The target was a STAS/SEC14 domain-containing protein from Pseudoalteromonas.

Target sequence: MKSIAANRHGKCEINLIDERIISAAFIGSFNETAVLNYANEIKRLVNSFQNQPFAMLINNLEIEGGTPDAYQALDKYNEWLNQQAIIAKAFIIDNNVTKQILLARTPALKQQNIAFFETLDEAESWLKAQLAKC

Starting minibinder: MTDDEIGKYFVTAILVNENPEAIKKLIESDKAIKIFLEYLQKNKQVMRALFNYFKYLLGIDDDDIDMFYDAKKFKKVLKKVYKELLIEEAFKQ

Predicted complex (target, then binder):
Amino acid sequence: MKSIAANRHGKCEINLIDERIISAAFIGSFNETAVLNYANEIKRLVNSFQNQPFAMLINNLEIEGGTPDAYQALDKYNEWLNQQAIIAKAFIIDNNVTKQILLARTPALKQQNIAFFETLDEAESWLKAQLAKC
Amino acid sequence: MTDDEIGKYFVTAILVNENPEAIKKLIESDKAIKIFLEYLQKNKQVMRALFNYFKYLLGIDDDDIDMFYDAKKFKKVLKKVYKELLIEEAFKQ
Repeated sequence: MKSIAANRHGKCEINLIDERIISAAFIGSFNETAVLNYANEIKRLVNSFQNQPFAMLINNLEIEGGTPDAYQALDKYNEWLNQQAIIAKAFIIDNNVTKQILLARTPALKQQNIAFFETLDEAESWLKAQLAKC
Repeated sequence: MTDDEIGKYFVTAILVNENPEAIKKLIESDKAIKIFLEYLQKNKQVMRALFNYFKYLLGIDDDDIDMFYDAKKFKKVLKKVYKELLIEEAFKQ
């Protein structure tokens, strides 16, 4: 039904910061397959933490949205994430419409300790403060 | 409602709610189309998200964003989108 051939020049770059912050940068647009691959990599990293507290930093400054089935997969992944030792998640977003679409399409985020920032420095500082409270 | 608020309404109705009635309202009003296109031209990240949604929905692999700068072309795309969303609603029955 939906085009899989509309596959993207989008990418997701995943890194660790200070051993306990998973950083992900989403660039361009995403389909369901891209979200499932992202989720699998995050699950592998989270499993490696052996139930230790961690945080996430999500850079959405260059995101161009996802397909409806990508958002469904993302929300399902966040339901799984709600069962993990995630302490805080910071989003870097400078467009309020992008923020509203994210919140509306991924309601599982409501259970997480999330905050929104326009810069990397603000987001990272907040996350370190959140982790220090553990 | 301001023009900005009108633009946000249509983005939400289309990208979040996948609401065919929002598409129909656009098709029926050249003024609404003008307002929406001006909003999208000022909000390129949102324009790209809408473009990617339309490509997904219509099954096309075209990078031509001319539809967002040509009201007649945009209206033709909206009619195809409307038809597709009605088909999807019928299959939910």

All structures and binding changes came from computational prediction, and none was measured.

With N52Q in the binder, predicted binding was weaker than for the starting design, which served as the current lead. N52, in helix 4, had rested against target S29 and hydrogen bonded to the backbone of target E64. The mutant could not be placed reliably on the target. Glutamine keeps the amide but carries it one carbon farther out, which may have spoiled the geometry of that bond.

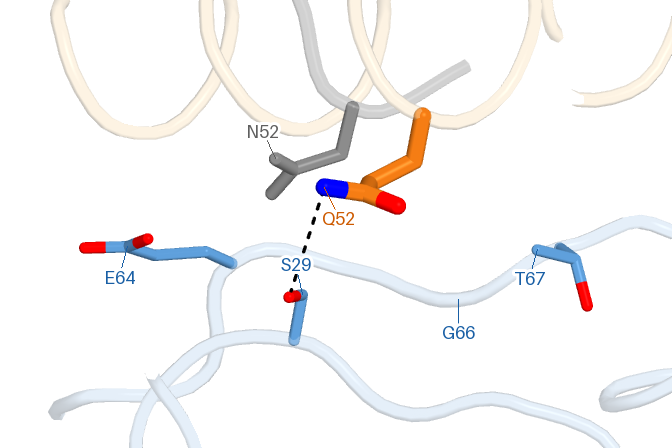
N52Q near target S29 and E64, with the old side chain in gray, the new one in orange and target residues in blue. Here and below, any dashes link polar atoms that lie close in one sampled model; only those that persist from model to model count as bonds in the text.

The modelled effect of A49G on binding was detrimental. A49, also in helix 4, had only grazed target E64 and G65, and the glycine mutant gave no dependable pose. Losing the methyl group may have removed a little packing or made the helix more flexible.

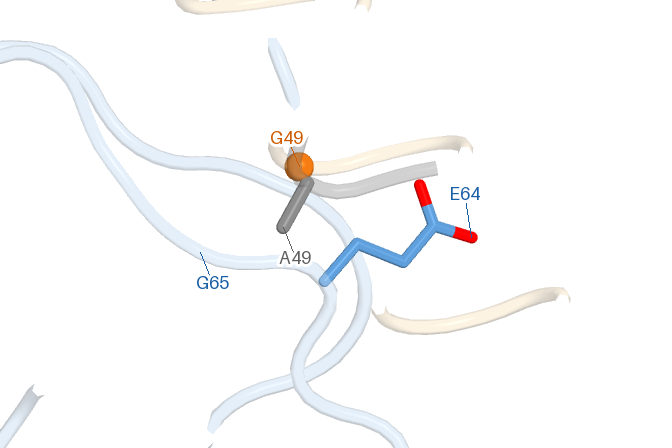
A49G beside target E64 and G65.

With Y56F in place, the binder was predicted to underperform the current lead by a wide margin. Y56 in helix 4 had lain against target T67 and P68. Phenylalanine lacks only the hydroxyl, which suggested that this group mattered, but no hydrogen bond had been identified for it and the mutant's placement was too uncertain to show why.

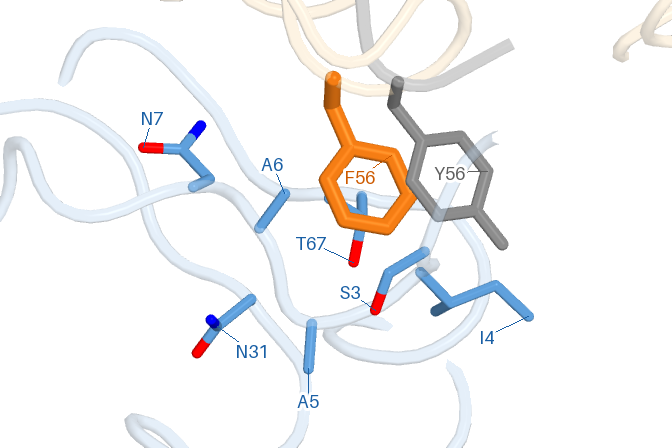
Y56F with nearby target residues, including N7, N31 and T67.

Versus the current lead, the Y56M mutant was expected to be a far weaker binder. Methionine remained hydrophobic but offered no flat ring to target T67 and P68, and no trustworthy pose emerged. Hydrophobicity alone seemed insufficient here.

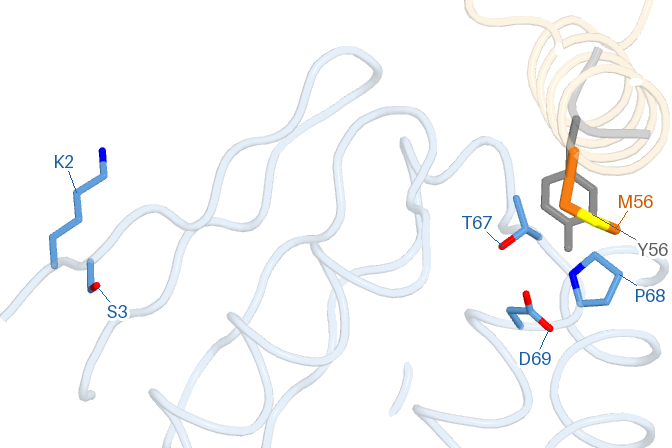
Y56M near target T67, P68 and D69.

Mutant R48V behaved in the model as a severely compromised binder. R48 had reached from helix 4 to lie against target E64, whereas the mutant's position was unresolved. Short, branched valine probably could not span that distance. It also removed a positive charge beside an acidic residue and is less suited to a helix.

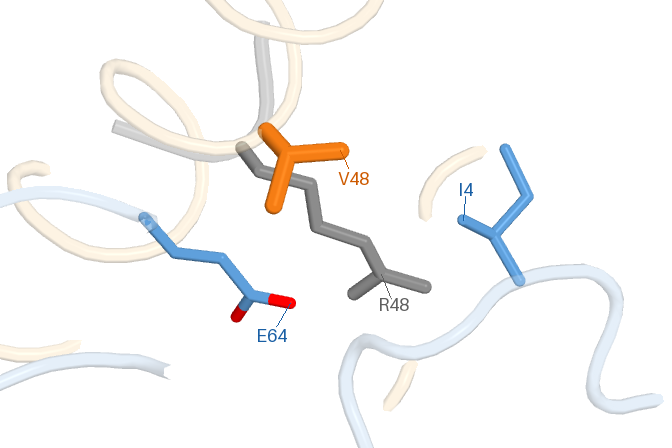
R48V with target I4 and E64.

Y56R was predicted to strongly disfavor complex formation. Again there was no reliable pose to compare with the tyrosine's packing against target T67 and P68. Aromatic, flexible hydrophobic and charged replacements had now all fared badly, suggesting a need for tyrosine's particular combination of ring and hydroxyl.

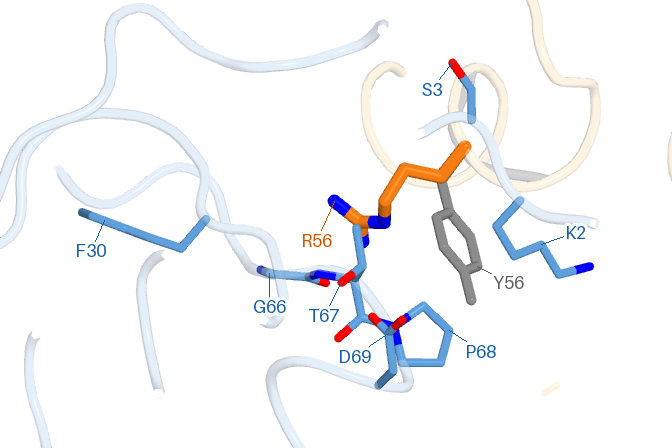
Y56R laid onto the earlier design's pose, near target T67, P68 and D69.

With K8E in place, computed binding was far stronger than for the current lead. K8 in helix 1 had only brushed target V97, while E8 packed against it and hydrogen bonded to target N96. The binder shifted, bringing its V11 against target V97 and its A49 against target E64, while its V16 lost packing with target R105. A carboxylate can accept a hydrogen bond from an asparagine amide, as lysine's amine cannot, and this may have anchored the new pose. The mutant became the current lead.

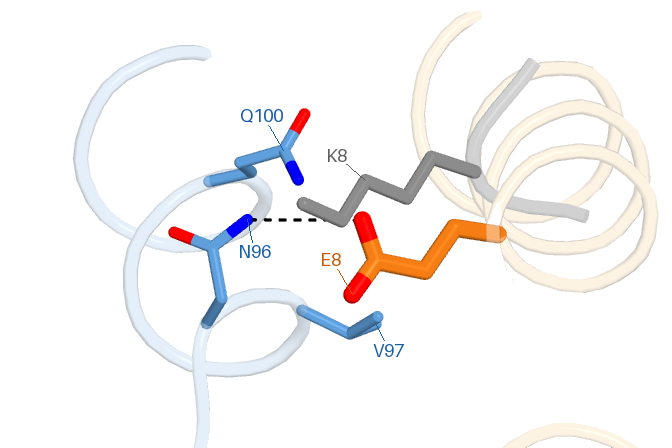
K8E beside target N96, V97 and Q100.

The predicted effect of E8S on binding was unfavorable. Serine lost the hydrogen bond to target N96 and made only glancing contact with target V97 and Q100. Binder V16 returned to target R105 and binder A49 loosened from target E64, partly undoing the earlier rearrangement. Though polar, serine was probably too short to do glutamate's job, and E8 stayed.

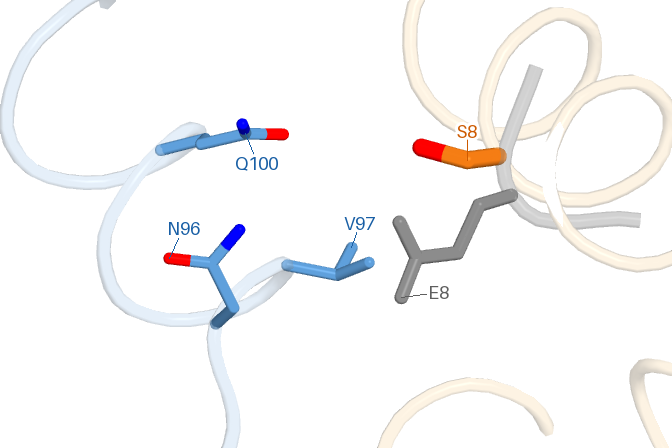
E8S beside target N96, V97 and Q100.

With I65M in place, the binder matched the current lead in the prediction. Neither side chain at this loop position held a consistent contact with the target. A salt bridge appeared between binder D63 and target R8 without evident benefit, and the mutation was not kept.

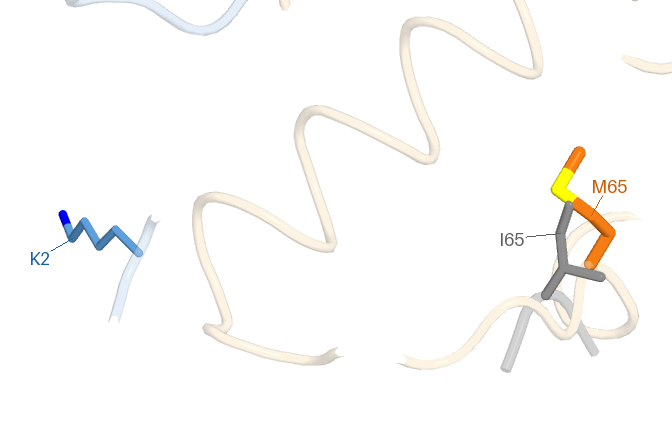
I65M with target K2.

Versus the current lead, the I65W mutant was predicted to be the weaker binder. Like isoleucine, tryptophan made no lasting contact with the target, so the contacts did not explain the decline. Its bulky ring may have fitted the binder's loop less easily than isoleucine or methionine.

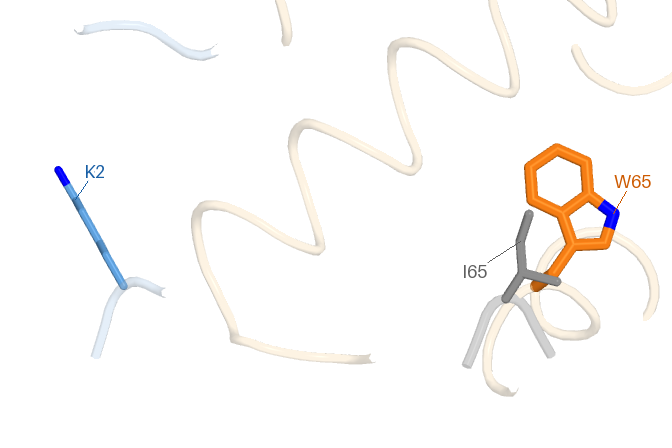
I65W with target K2.

Mutant A49I behaved computationally as an improved binder. Alanine had packed against target E64, and isoleucine extended that contact to target G65. Together with the glycine result, this suggested room between helix 4 and the target loop that a larger nonpolar side chain could fill. A49I joined K8E in the current lead.

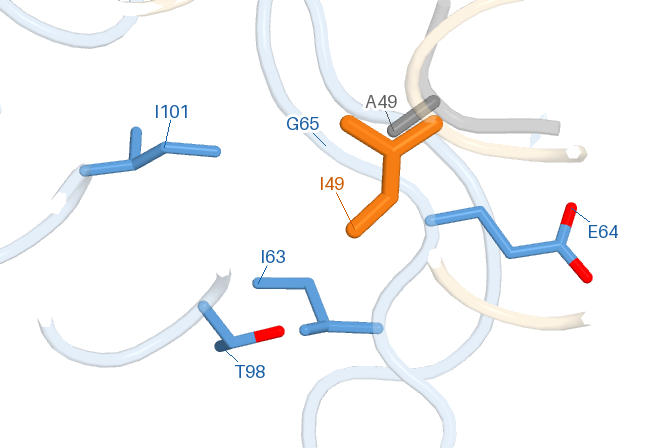
A49I among target I63, E64, G65, T98 and I101.

D61W was predicted to leave complex formation essentially unaffected. Neither aspartate nor tryptophan engaged the target consistently from this binder loop, which probably explained why so large a change in size and charge mattered so little. D61 was retained.

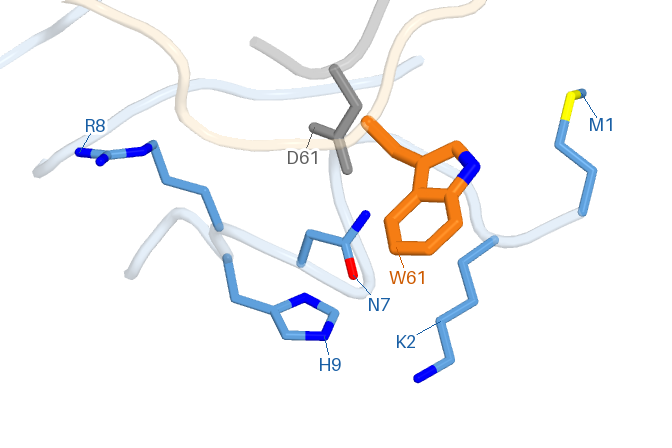
D61W with target M1, K2, N7, R8 and H9.

With E18G in place, modelled binding was about the same as for the current lead. E18, in a binder loop, had formed a salt bridge with target R105, which glycine could not replace. The pose shifted, with binder V16 gaining contact with target Q100 and binder N52 leaving target S29. Either the salt bridge contributed little, as is common for exposed ion pairs, or the rearrangement offset its loss. The mutation was not carried forward.

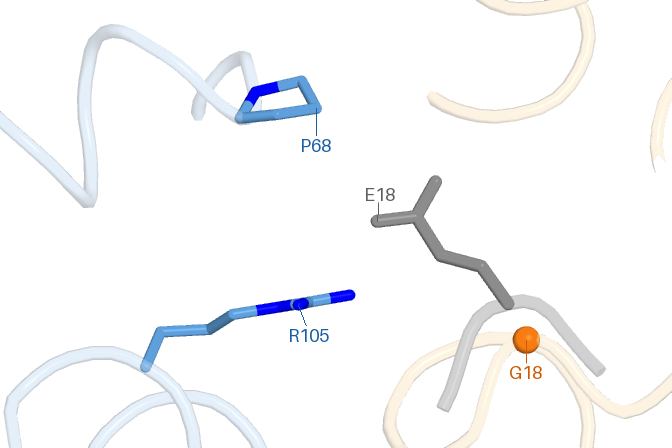
E18G near target P68 and R105.

The computed effect of V11A on binding was strongly favorable. Alanine in helix 1 still packed against target V97, as valine had, and the differences lay elsewhere. Binder V16 gained packing with target Q100 and a backbone hydrogen bond to target R105, while binder I49 traded target G65 for I101. Binder Q45 lost a hydrogen bond to the backbone of target L61, and binder N52 lost contact with target S29. The smaller, helix-favoring residue may have let helix 1 settle more snugly against the target helix. V11A entered the current lead.

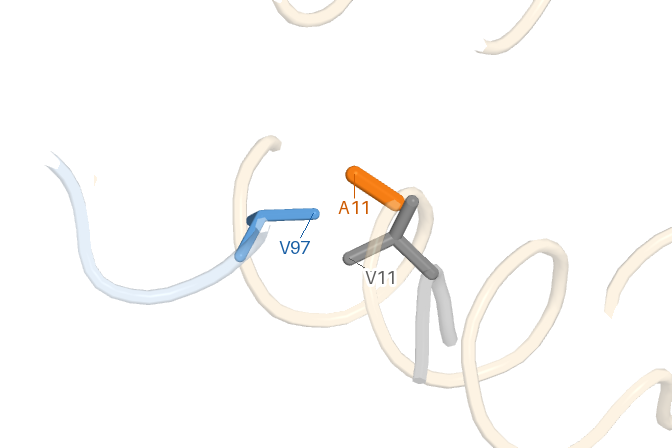
V11A beside target V97.

With K34D in place, the binder was predicted to equal the current lead. This helix 3 position made no persistent target contact with either side chain, so the charge reversal probably lay too far from the interface to matter. K34 stayed.

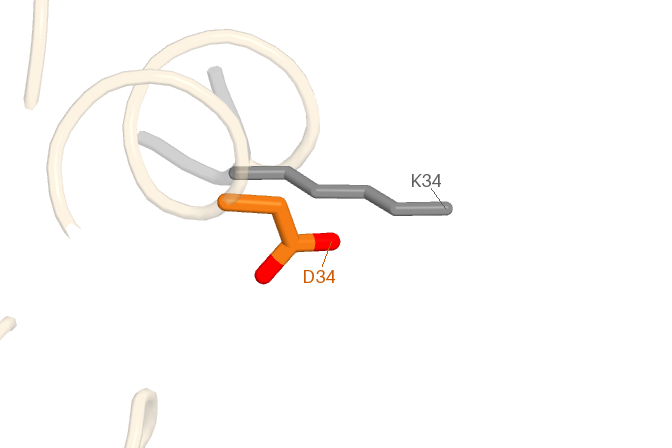
K34D, with no target residue close enough to be drawn.

Versus the current lead, the G59A mutant was expected to bind about equally well. This loop position had no stable contact with the target before or after. Binder R48 gained a salt bridge to target E64, apparently to little effect, and glycine was retained.

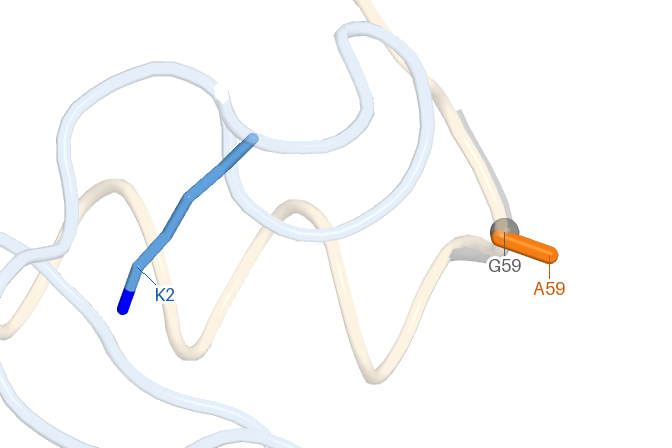
G59A with target K2.

Mutant L57I behaved in the model as a binder equivalent to the current lead. Although next to Y56 in helix 4, neither isomer maintained contact with the target. The salt bridge between binder R48 and target E64 appeared here too, again without a predicted gain, and the mutation was left out.

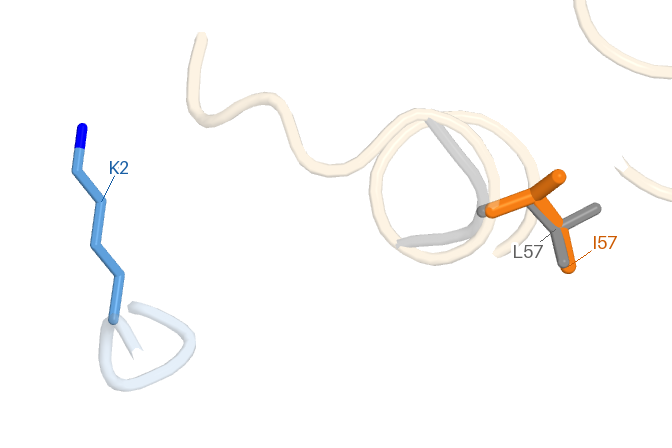
L57I with target K2.

The best design of the series carried K8E, V11A and A49I. It was predicted to bind far better than the starting design, and its interface was modelled with confidence.

Final sequence: MTDDEIGEYFATAILVNENPEAIKKLIESDKAIKIFLEYLQKNKQVMRILFNYFKYLLGIDDDDIDMFYDAKKFKKVLKKVYKELLIEEAFKQ

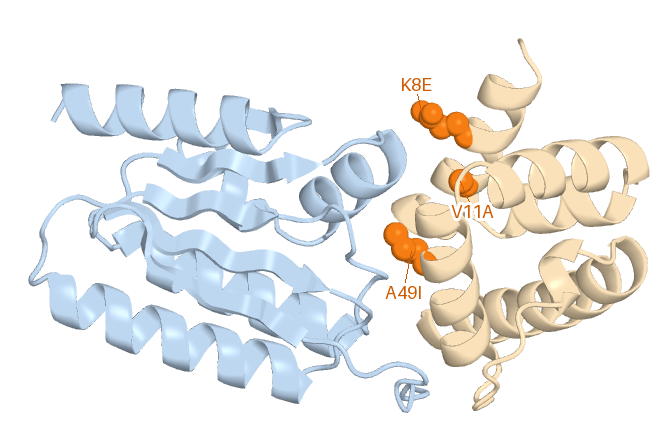
The whole final complex, with the target in pale blue, the binder in pale orange and the K8E, V11A and A49I side chains as orange spheres.

Overall, the predictions favored a binder that engaged this target through two helices. Helix 1 faced the target's helical stretch from N96 to R105. It did best with glutamate at position 8, long enough to hydrogen bond to target N96, and a small alanine at position 11 against target V97. Binder L15 and V16, which were not varied, packed against target I101 and hydrogen bonded through their backbones to target R105.

Helix 4 followed the target from N60 to P68. Here the predictions favored a long arginine at position 48 against target E64, a nonpolar isoleucine at 49 against target E64 and I101, the short amide of asparagine at 52 for the backbone of target E64, and tyrosine at 56 against target P68. Binder Q45 hydrogen bonded to target N95 and the backbone of target N60 and I63, and binder V46 covered target V97, though neither was mutated.

The predictions argued against lysine or serine at binder position 8, valine at 11 or 48, very small residues at 49, glutamine at 52, every tested replacement of Y56, and tryptophan at 65. Other mutations outside the contact surface, and salt bridges gained or lost along the way, made little difference to predicted binding.